Interviewer: Which surface does this nanobody cover on its target, a secreted protein from Cyanophyceae? Both chains are numbered sequentially, without antibody numbering.

Target: MKLTNSVLAIALLSASFSVSLTARADTVNARCSVYPKGEDRASWNGSCTFSQRQGSVEIQLQNGKRYDLRPVGNRPNQYRDQNGRSAYREMDGDRQIYRLARESVYVTFDAPEENSGSPENSGGTQPSAGTPVSRLQDLVGARAGQAENAVKQRGYQFVKSSSEGNSVYSYWLEKRTNYCVTIRTEQGRYQSIVYAGGPFDCQN

Starting binder: DVQLVESGGGLVQPGGSLRLSCAASESTFSNDVMAWYRQGPGEQRELVAVISSGGSARYADSVKGRFTISRDNAKNMVYLLMSNLRPEDTAVYYCNRLAWDPWGQGTQVTVSS

A model of the two together, with the target as the first chain:
């Protein structure tokens, strides 16, 4: 009696798992720049994600590099990196600067989302806060008293205003969309004209 | 030294809406990146939304399209409009300068049928 063992079942199903770096649900999109220590040119610029959990900071670069920073007790701006080395955060306006052992990582949140892919800009989704109002941008720098008529004629309804220091903020409803617009005036001239990002500033 | 007071939380049914407010005791944060965080039951405090001093907003994927962060620098206020709330949004919500240590009391949001 011959048993033929045909063992030619070499199904090497090498499941090639492509590891995709995806944003976690608790992360926000940002722009990052990496500067090697002692250099004034970035070695990398691009998209990144930023998150914070119980004070710990995670920065994930689109190139796959990740920074995990743990806070040092209750000391503000002091961290340790994933290797236990000292790190320090600086703020420079809207820039967050994480100075690490061998490099600094700059994080900003004010760049436009290049691939936001908003499926609708009418009928549901308002512009993000701070988005310039394109229909009114030619009025930036104009005298507020003269420009006010143009704002009204272009289909914006004044709602209210408030003063803070040297600035006057006026809130306007864009009639065609119901979006809220903020105009900042300084020294009698319009300085910025942006969407508020929500209806609340245009409510009484 | 700067005090942050969160308010506007409450009990709401799924699909409901709430607007959270954050008031600062001083006007010094108007040039800062401001943020909302949340801490659910048995969870760590997590970043939810960020707003730059100029009003550029960014959101965690779990809340994008449902939450809107805004600010009124004239009033030293930051807001979080929460829409289409889910049970998973149940948490204490905190506002703060981004990545800063002193925390307010927070405001409780409970989403329950």
């Amino acid at each position: 009696m011959k048993l033929t063992n045909s063992v030619l079942a070499i199904a090497l199903l090498s499941a090639s798992f492509s590891v995709s770096l995806t944003a976690r649900a608790d992360t926000v999109n940002a722009r990052c720049s990496v500067y090697p220590k002692g250099e004034d040119r970035a070695s990398w610029n691009g998209s990144c994600t930023f998150s914070q959990r119980q004070g710990s900071v995670e920065i994930q670069l689109q190139n796959g590099k990740r920074y995990d920073l743990r806070p040092v007790g209750n000391r503000p701006n002091q961290y340790r990196d994933q290797n236990g080395r000292s790190a320090y955060r600086e703020m420079d306006g809207d820039r967050q600067i994480y100075r690490l052992a061998r490099e600094s990582v700059y994080v900003t949140f004010d760049a436009p989302e290049e691939n936001s892919g908003s499926p609708e800009n009418s009928g549901g989704t308002q512009p993000s806060a701070g988005t310039p109002v394109s229909r009114l941008q030619d009025l930036v720098g104009a005298r507020a008293g003269q420009a006010e008529n143009a704002v009204k004629q272009r289909g914006y309804q004044f709602v209210k205003s408030s003063s803070e220091g040297n600035s006057v903020y006026s809130y306007w409803l864009e009639k065609r969309t119901n979006y809220c617009v903020t105009i900042r005036t300084e020294q009698g001239r319009y300085q910025s004209i942006v969407y508020a990002g929500g209806p609340f500033d245009c409510q009484n | 030294d700067v005090q942050l007071v969160e308010s506007g939380g409450g009990l709401v049914q799924p699909g409901g809406s709430l607007r959270l407010s954050c008031a600062a005791s001083e006007s010094t944060f108007s040039n800062d990146v401001m943020a909302w965080y949340r801490q659910g039951p048995g969870e760590q405090r997590e970043l939810v939304a960020v707003i730059s001093s100029g009003g550029s907003a960014r959101y965690a994927d779990s809340v994008k399209g449902r939450f809107t962060i805004s600010r009124d620098n004239a009033k030293n206020m930051v807001y979080l409009l929460m829409s289409n709330l889910r049970p998973e949004d149940t948490a204490v919500y905190y506002c703060n300068r981004l990545a800063w240590d002193p925390w307010g009391q927070g405001t409780q949001v409970t989403v329950s049928s």

Designer: It covers several strands and their neighboring loops. The binder's framework residues R45 and L47 pair backbone to backbone with target Q54 and Q52. CDR2 reaches target D94 and the loop from F109 to E113, while CDR3 lies against F50, R89, M91 and Q96. Every structure and binding outcome here is computed, not measured.

Interviewer: What does S27D/R58Y/Y59W do to the binder?

Designer: Predicted affinity decreases sharply, and no reliable pose emerges. The parent's R58, in CDR2, hydrogen-bonds to the backbone of target F109 and A111 and forms a salt bridge with E113. Tyrosine lacks that charge, which may matter more than changing the peripheral S27 and Y59.

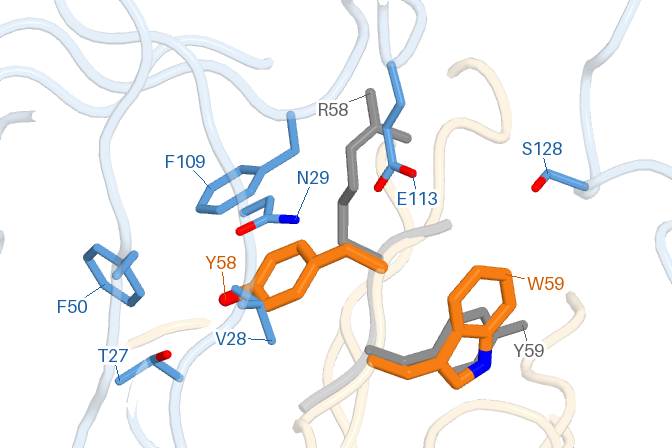
R58Y and Y59W near target V28, F109 and E113, with old side chains gray, new ones orange and target residues blue. In every panel, a dashed line is a polar contact in that particular model; the description keeps to bonds found in a majority of the models.

Interviewer: And R58D/A99F?

Designer: It is predicted to diminish binding greatly, leaving the pose uncertain. Aspartate could repel target E113, while phenylalanine adds bulk in CDR3, where A99 bonds to target R89 through its backbone.

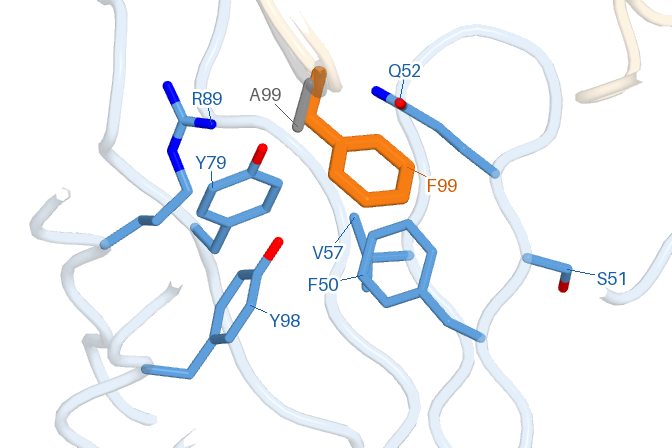
A99F near target Q52, Y79 and R89.

Interviewer: How about N31S/W100P/D101G?

Designer: Predicted affinity increases, so this becomes the parent. In CDR3, W100 lay against target M91, whereas P100 rests on P76 and Y79. The binder's D32 now meets M91, and the backbone bond to target R89 passes from L98 and A99 to R97. Proline and glycine may reshape the loop favorably, though no substitution is isolated. Positions 31 and 101 still only graze the target.

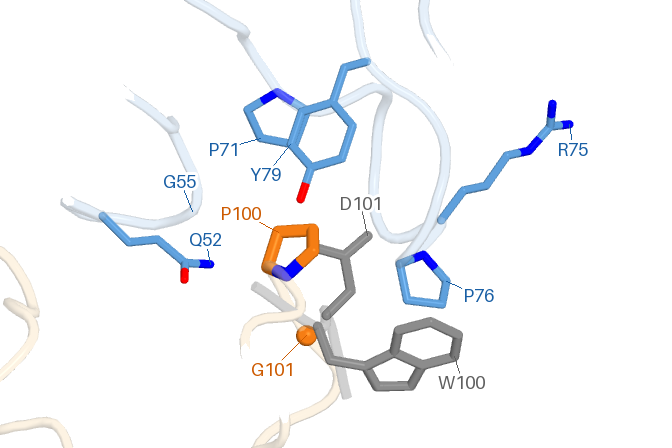
W100P and D101G near target R75, P76 and Y79.

Interviewer: What happens with S53R/G54N/G101W?

Designer: A steep decrease in predicted affinity, with no dependable pose. The binder's S53 holds target D94 through both backbone and side chain. Arginine offers a complementary charge but may fit poorly, and replacing two glycines also restricts the loops.

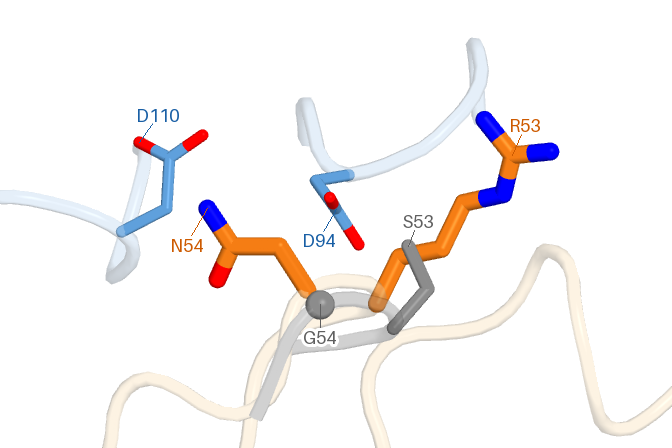
S53R and G54N near target D94 and D110.

Interviewer: And R58L/R97K/L98T?

Designer: This mutant is predicted to diminish binding severely and has no convincing placement. In this parent, R58 bonds to the backbone of target N29, which leucine's side chain cannot do. Threonine also offers less hydrophobic surface than L98 to target Q96 and F109, while lysine keeps the charge of R97.

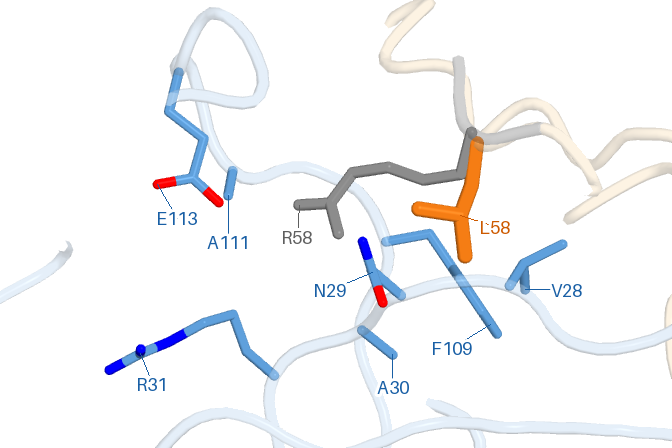
R58L near target V28, N29 and F109.

Interviewer: What about D32N/R58K/A99Y?

Designer: Predicted affinity decreases greatly, and the pose is unresolved. Lysine retains the charge of R58 but lacks its flat, hydrogen-bonding guanidinium group. The changes at D32, beside target M91, and A99, bonded to target Q52, could also contribute.

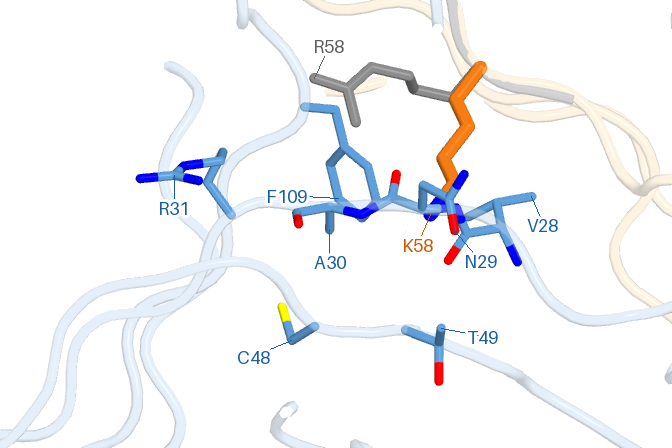
R58K near target V28, N29 and F109.

Interviewer: How does S31V/D32I/V50L fare?

Designer: It is predicted to diminish binding markedly, without a trustworthy pose. The binder's V50 sits against target F109, where leucine might crowd the fit. The two CDR1 substitutions, near target M91 and D94, cannot be ruled out.

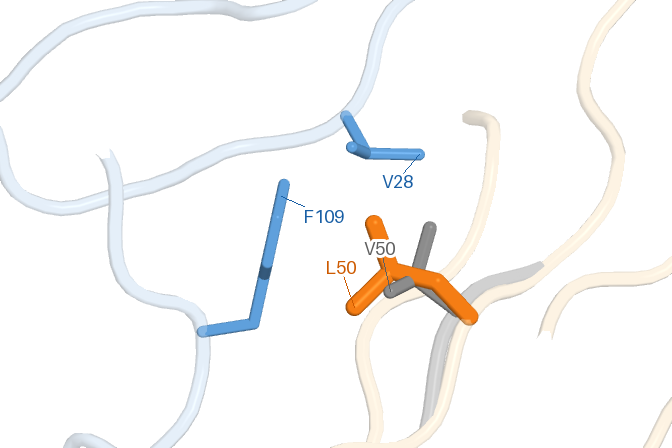
V50L near target V28 and F109.

Interviewer: And D32I/Y59H?

Designer: That pair is predicted to boost binding and is carried forward. I32 touches target M91 as aspartate did, and a hydrophobic side chain plausibly suits methionine better. The binder's V33 gains a backbone bond to target D94, while H59, like tyrosine, only brushes T27 and V28. So D32I alone seems unlikely to explain the previous mutant's loss.

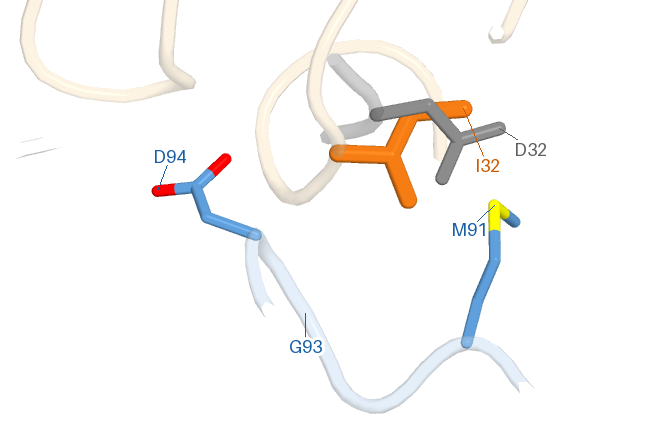
D32I near target M91, G93 and D94.

Interviewer: What comes of S52N/A99Y?

Designer: Predicted affinity decreases substantially. Y99 reaches target P76, N77, R89 and M91, hydrogen-bonding to N77. However, binder position 52 moves from target D110 to D94, and R97 loses its bond to target R89. The new contacts apparently fail to offset the rearrangement.

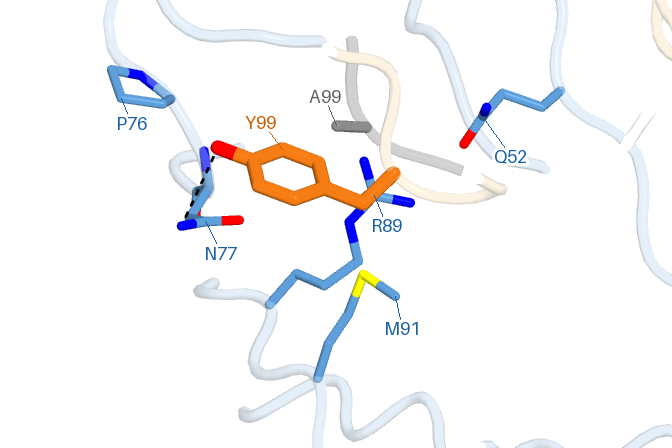
A99Y near target P76, N77, R89 and M91.

Interviewer: And R58W/L98F?

Designer: Binding is predicted to diminish drastically, with no credible pose. Both parent residues lean on target F109, and two bulky rings may not fit around it.

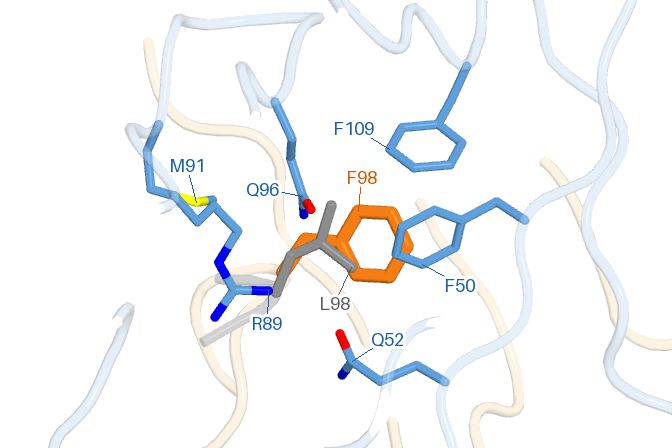
L98F near target F50, Q96 and F109.

Interviewer: What about S53N/S56L/L98R?

Designer: Predicted affinity decreases heavily, and the binder lands elsewhere. R98 forms salt bridges with target E164 and D201, abandoning the site of L98 beside Q96 and F109. Gone too are the bonds from S53 to target D94 and from S56 to the F109 loop. Salt bridges on another surface need not signal improvement.

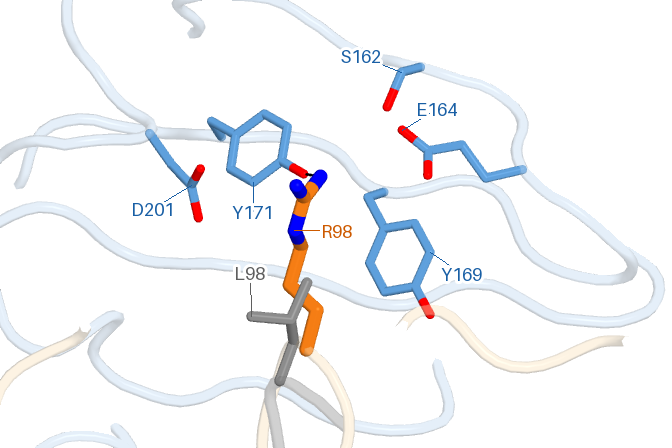
L98R near target E164, Y169, Y171 and D201.

Interviewer: And R58K/L98H?

Designer: There is a large decrease in predicted affinity, again with a different pose. H98 lies against target Y169 and Y171, and K58 sits near the like-charged target K160. Both leave F109, suggesting that the original pair helps anchor the binder there.

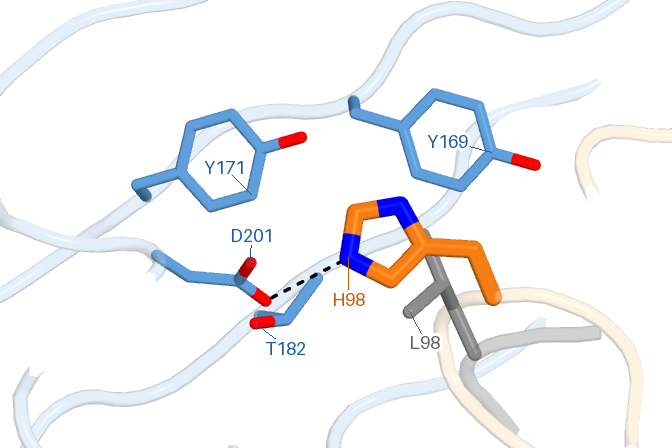
L98H near target Y169, Y171 and D201.

Interviewer: How does S53L/G54I/L98S do?

Designer: It is predicted to diminish binding strongly, and no pose is well supported. The swap puts hydrophobic groups beside the charged target D94 and a small polar one beside F109, plausibly mismatching both.

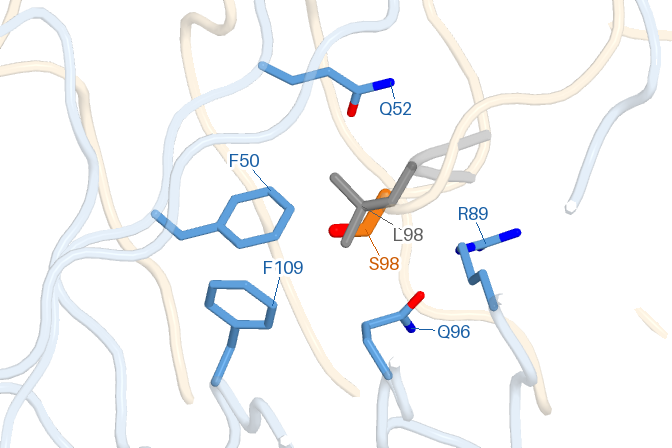
L98S near target F50, Q96 and F109.

Interviewer: And S53A/P100I?

Designer: Predicted affinity decreases considerably. A53 keeps the backbone bond to target D94 but has no hydroxyl to make the other. I100 lies on target R89 and M91, leaving the P76 and Y79 patch that proline occupied. Either change could be responsible.

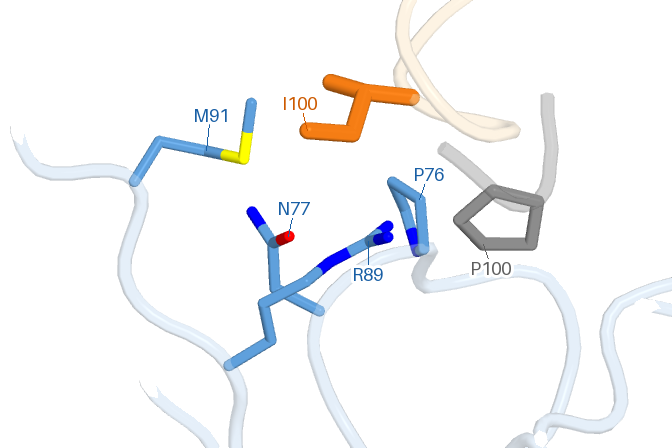
P100I near target P76, R89 and M91.

Interviewer: What does I32T/S52R/H59N give?

Designer: A pronounced decrease in predicted affinity, with a shifted pose. R52 gains a salt bridge with target D94, but T32 loses M91 and the binder's S56 lets go of target F109 and D110. The long arginine may displace CDR2. N59 remains peripheral.

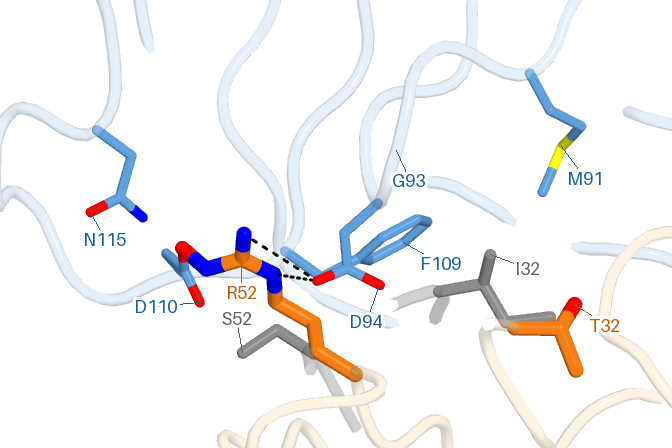
S52R and I32T near target M91, D94 and D110.

Interviewer: And I32L/S52N/L98F?

Designer: This is predicted to diminish binding greatly, and the placement is uncertain. Larger side chains replace S52 beside target D110 and L98 beside F109, as in earlier losing mutants. That leaves the effect of leucine near target M91 unknown.

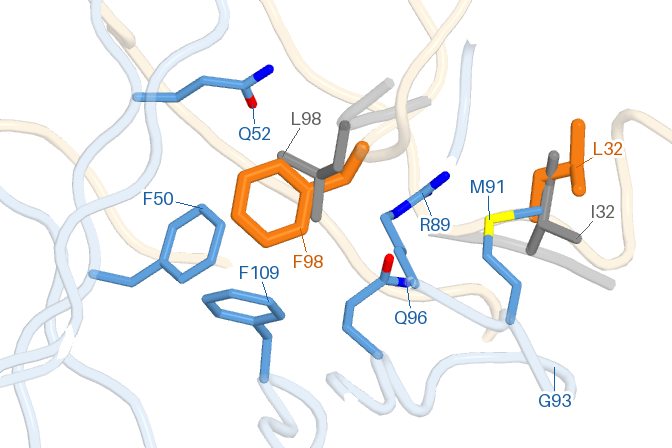
L98F and I32L near target F50, M91 and F109.

Interviewer: What about I32V/A57G/R97Y?

Designer: Predicted affinity increases, and the mutant replaces the parent. V32 leaves target M91 and barely reaches D94, Y97 drops the backbone bond to target R89, and position 57 still makes no lasting contact. These local changes do not explain the gain. It may be indirect, since the binder's L98 adds contact with target F50, E46 with D26, and D61 bonds to T27.

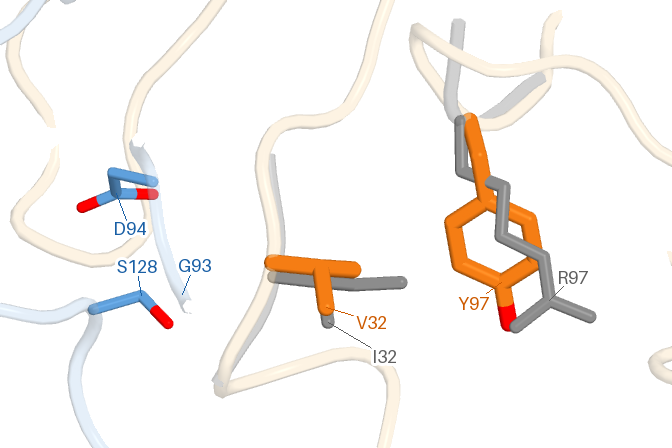
I32V and R97Y near target G93 and D94.

Interviewer: Which design comes out best overall?

Designer: That one, which carries N31S/D32V/A57G/Y59H/R97Y/W100P/D101G. Its predicted affinity is far above that of the start, and its interface is modelled with confidence.

Final binder: DVQLVESGGGLVQPGGSLRLSCAASESTFSSVVMAWYRQGPGEQRELVAVISSGGSGRHADSVKGRFTISRDNAKNMVYLLMSNLRPEDTAVYYCNYLAPGPWGQGTQVTVSS

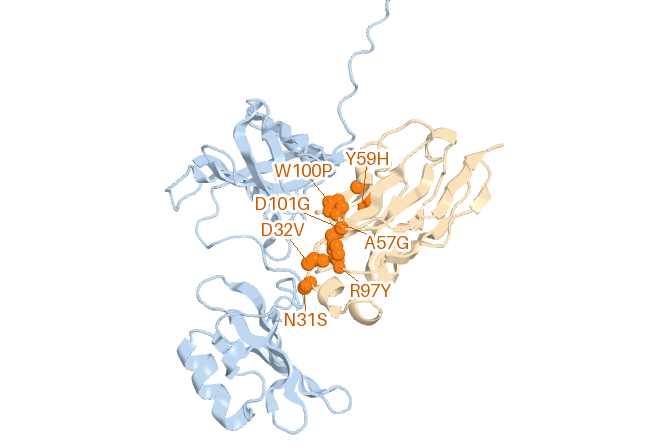
The final complex, with the target pale blue, the binder pale orange and side chains that differ from the start as orange spheres.

Interviewer: So what does this target want from a binder?

Designer: The predictions favor a framework that pairs its backbone with target Q52 and Q54, with binder E46 meeting target R53, and D61 and S62 bonding around target D26. Target F109 is best surrounded by the binder's hydrophobic V50 and L98 and its long R58, which also bonds to target backbone. Small polar serines at binder positions 52, 53 and 56 suit target D94 and the loop around D110. In CDR3 the predictions favor a compact A99 followed by proline and glycine, and in CDR1 valine or isoleucine at position 32.

They disfavor replacing R58, L98 or S53, enlarging S52, and placing an aromatic ring at position 99. Every mutant doing so loses predicted affinity, although each carries other substitutions too. The gains come with changes at the edges of the interface that leave these central residues intact.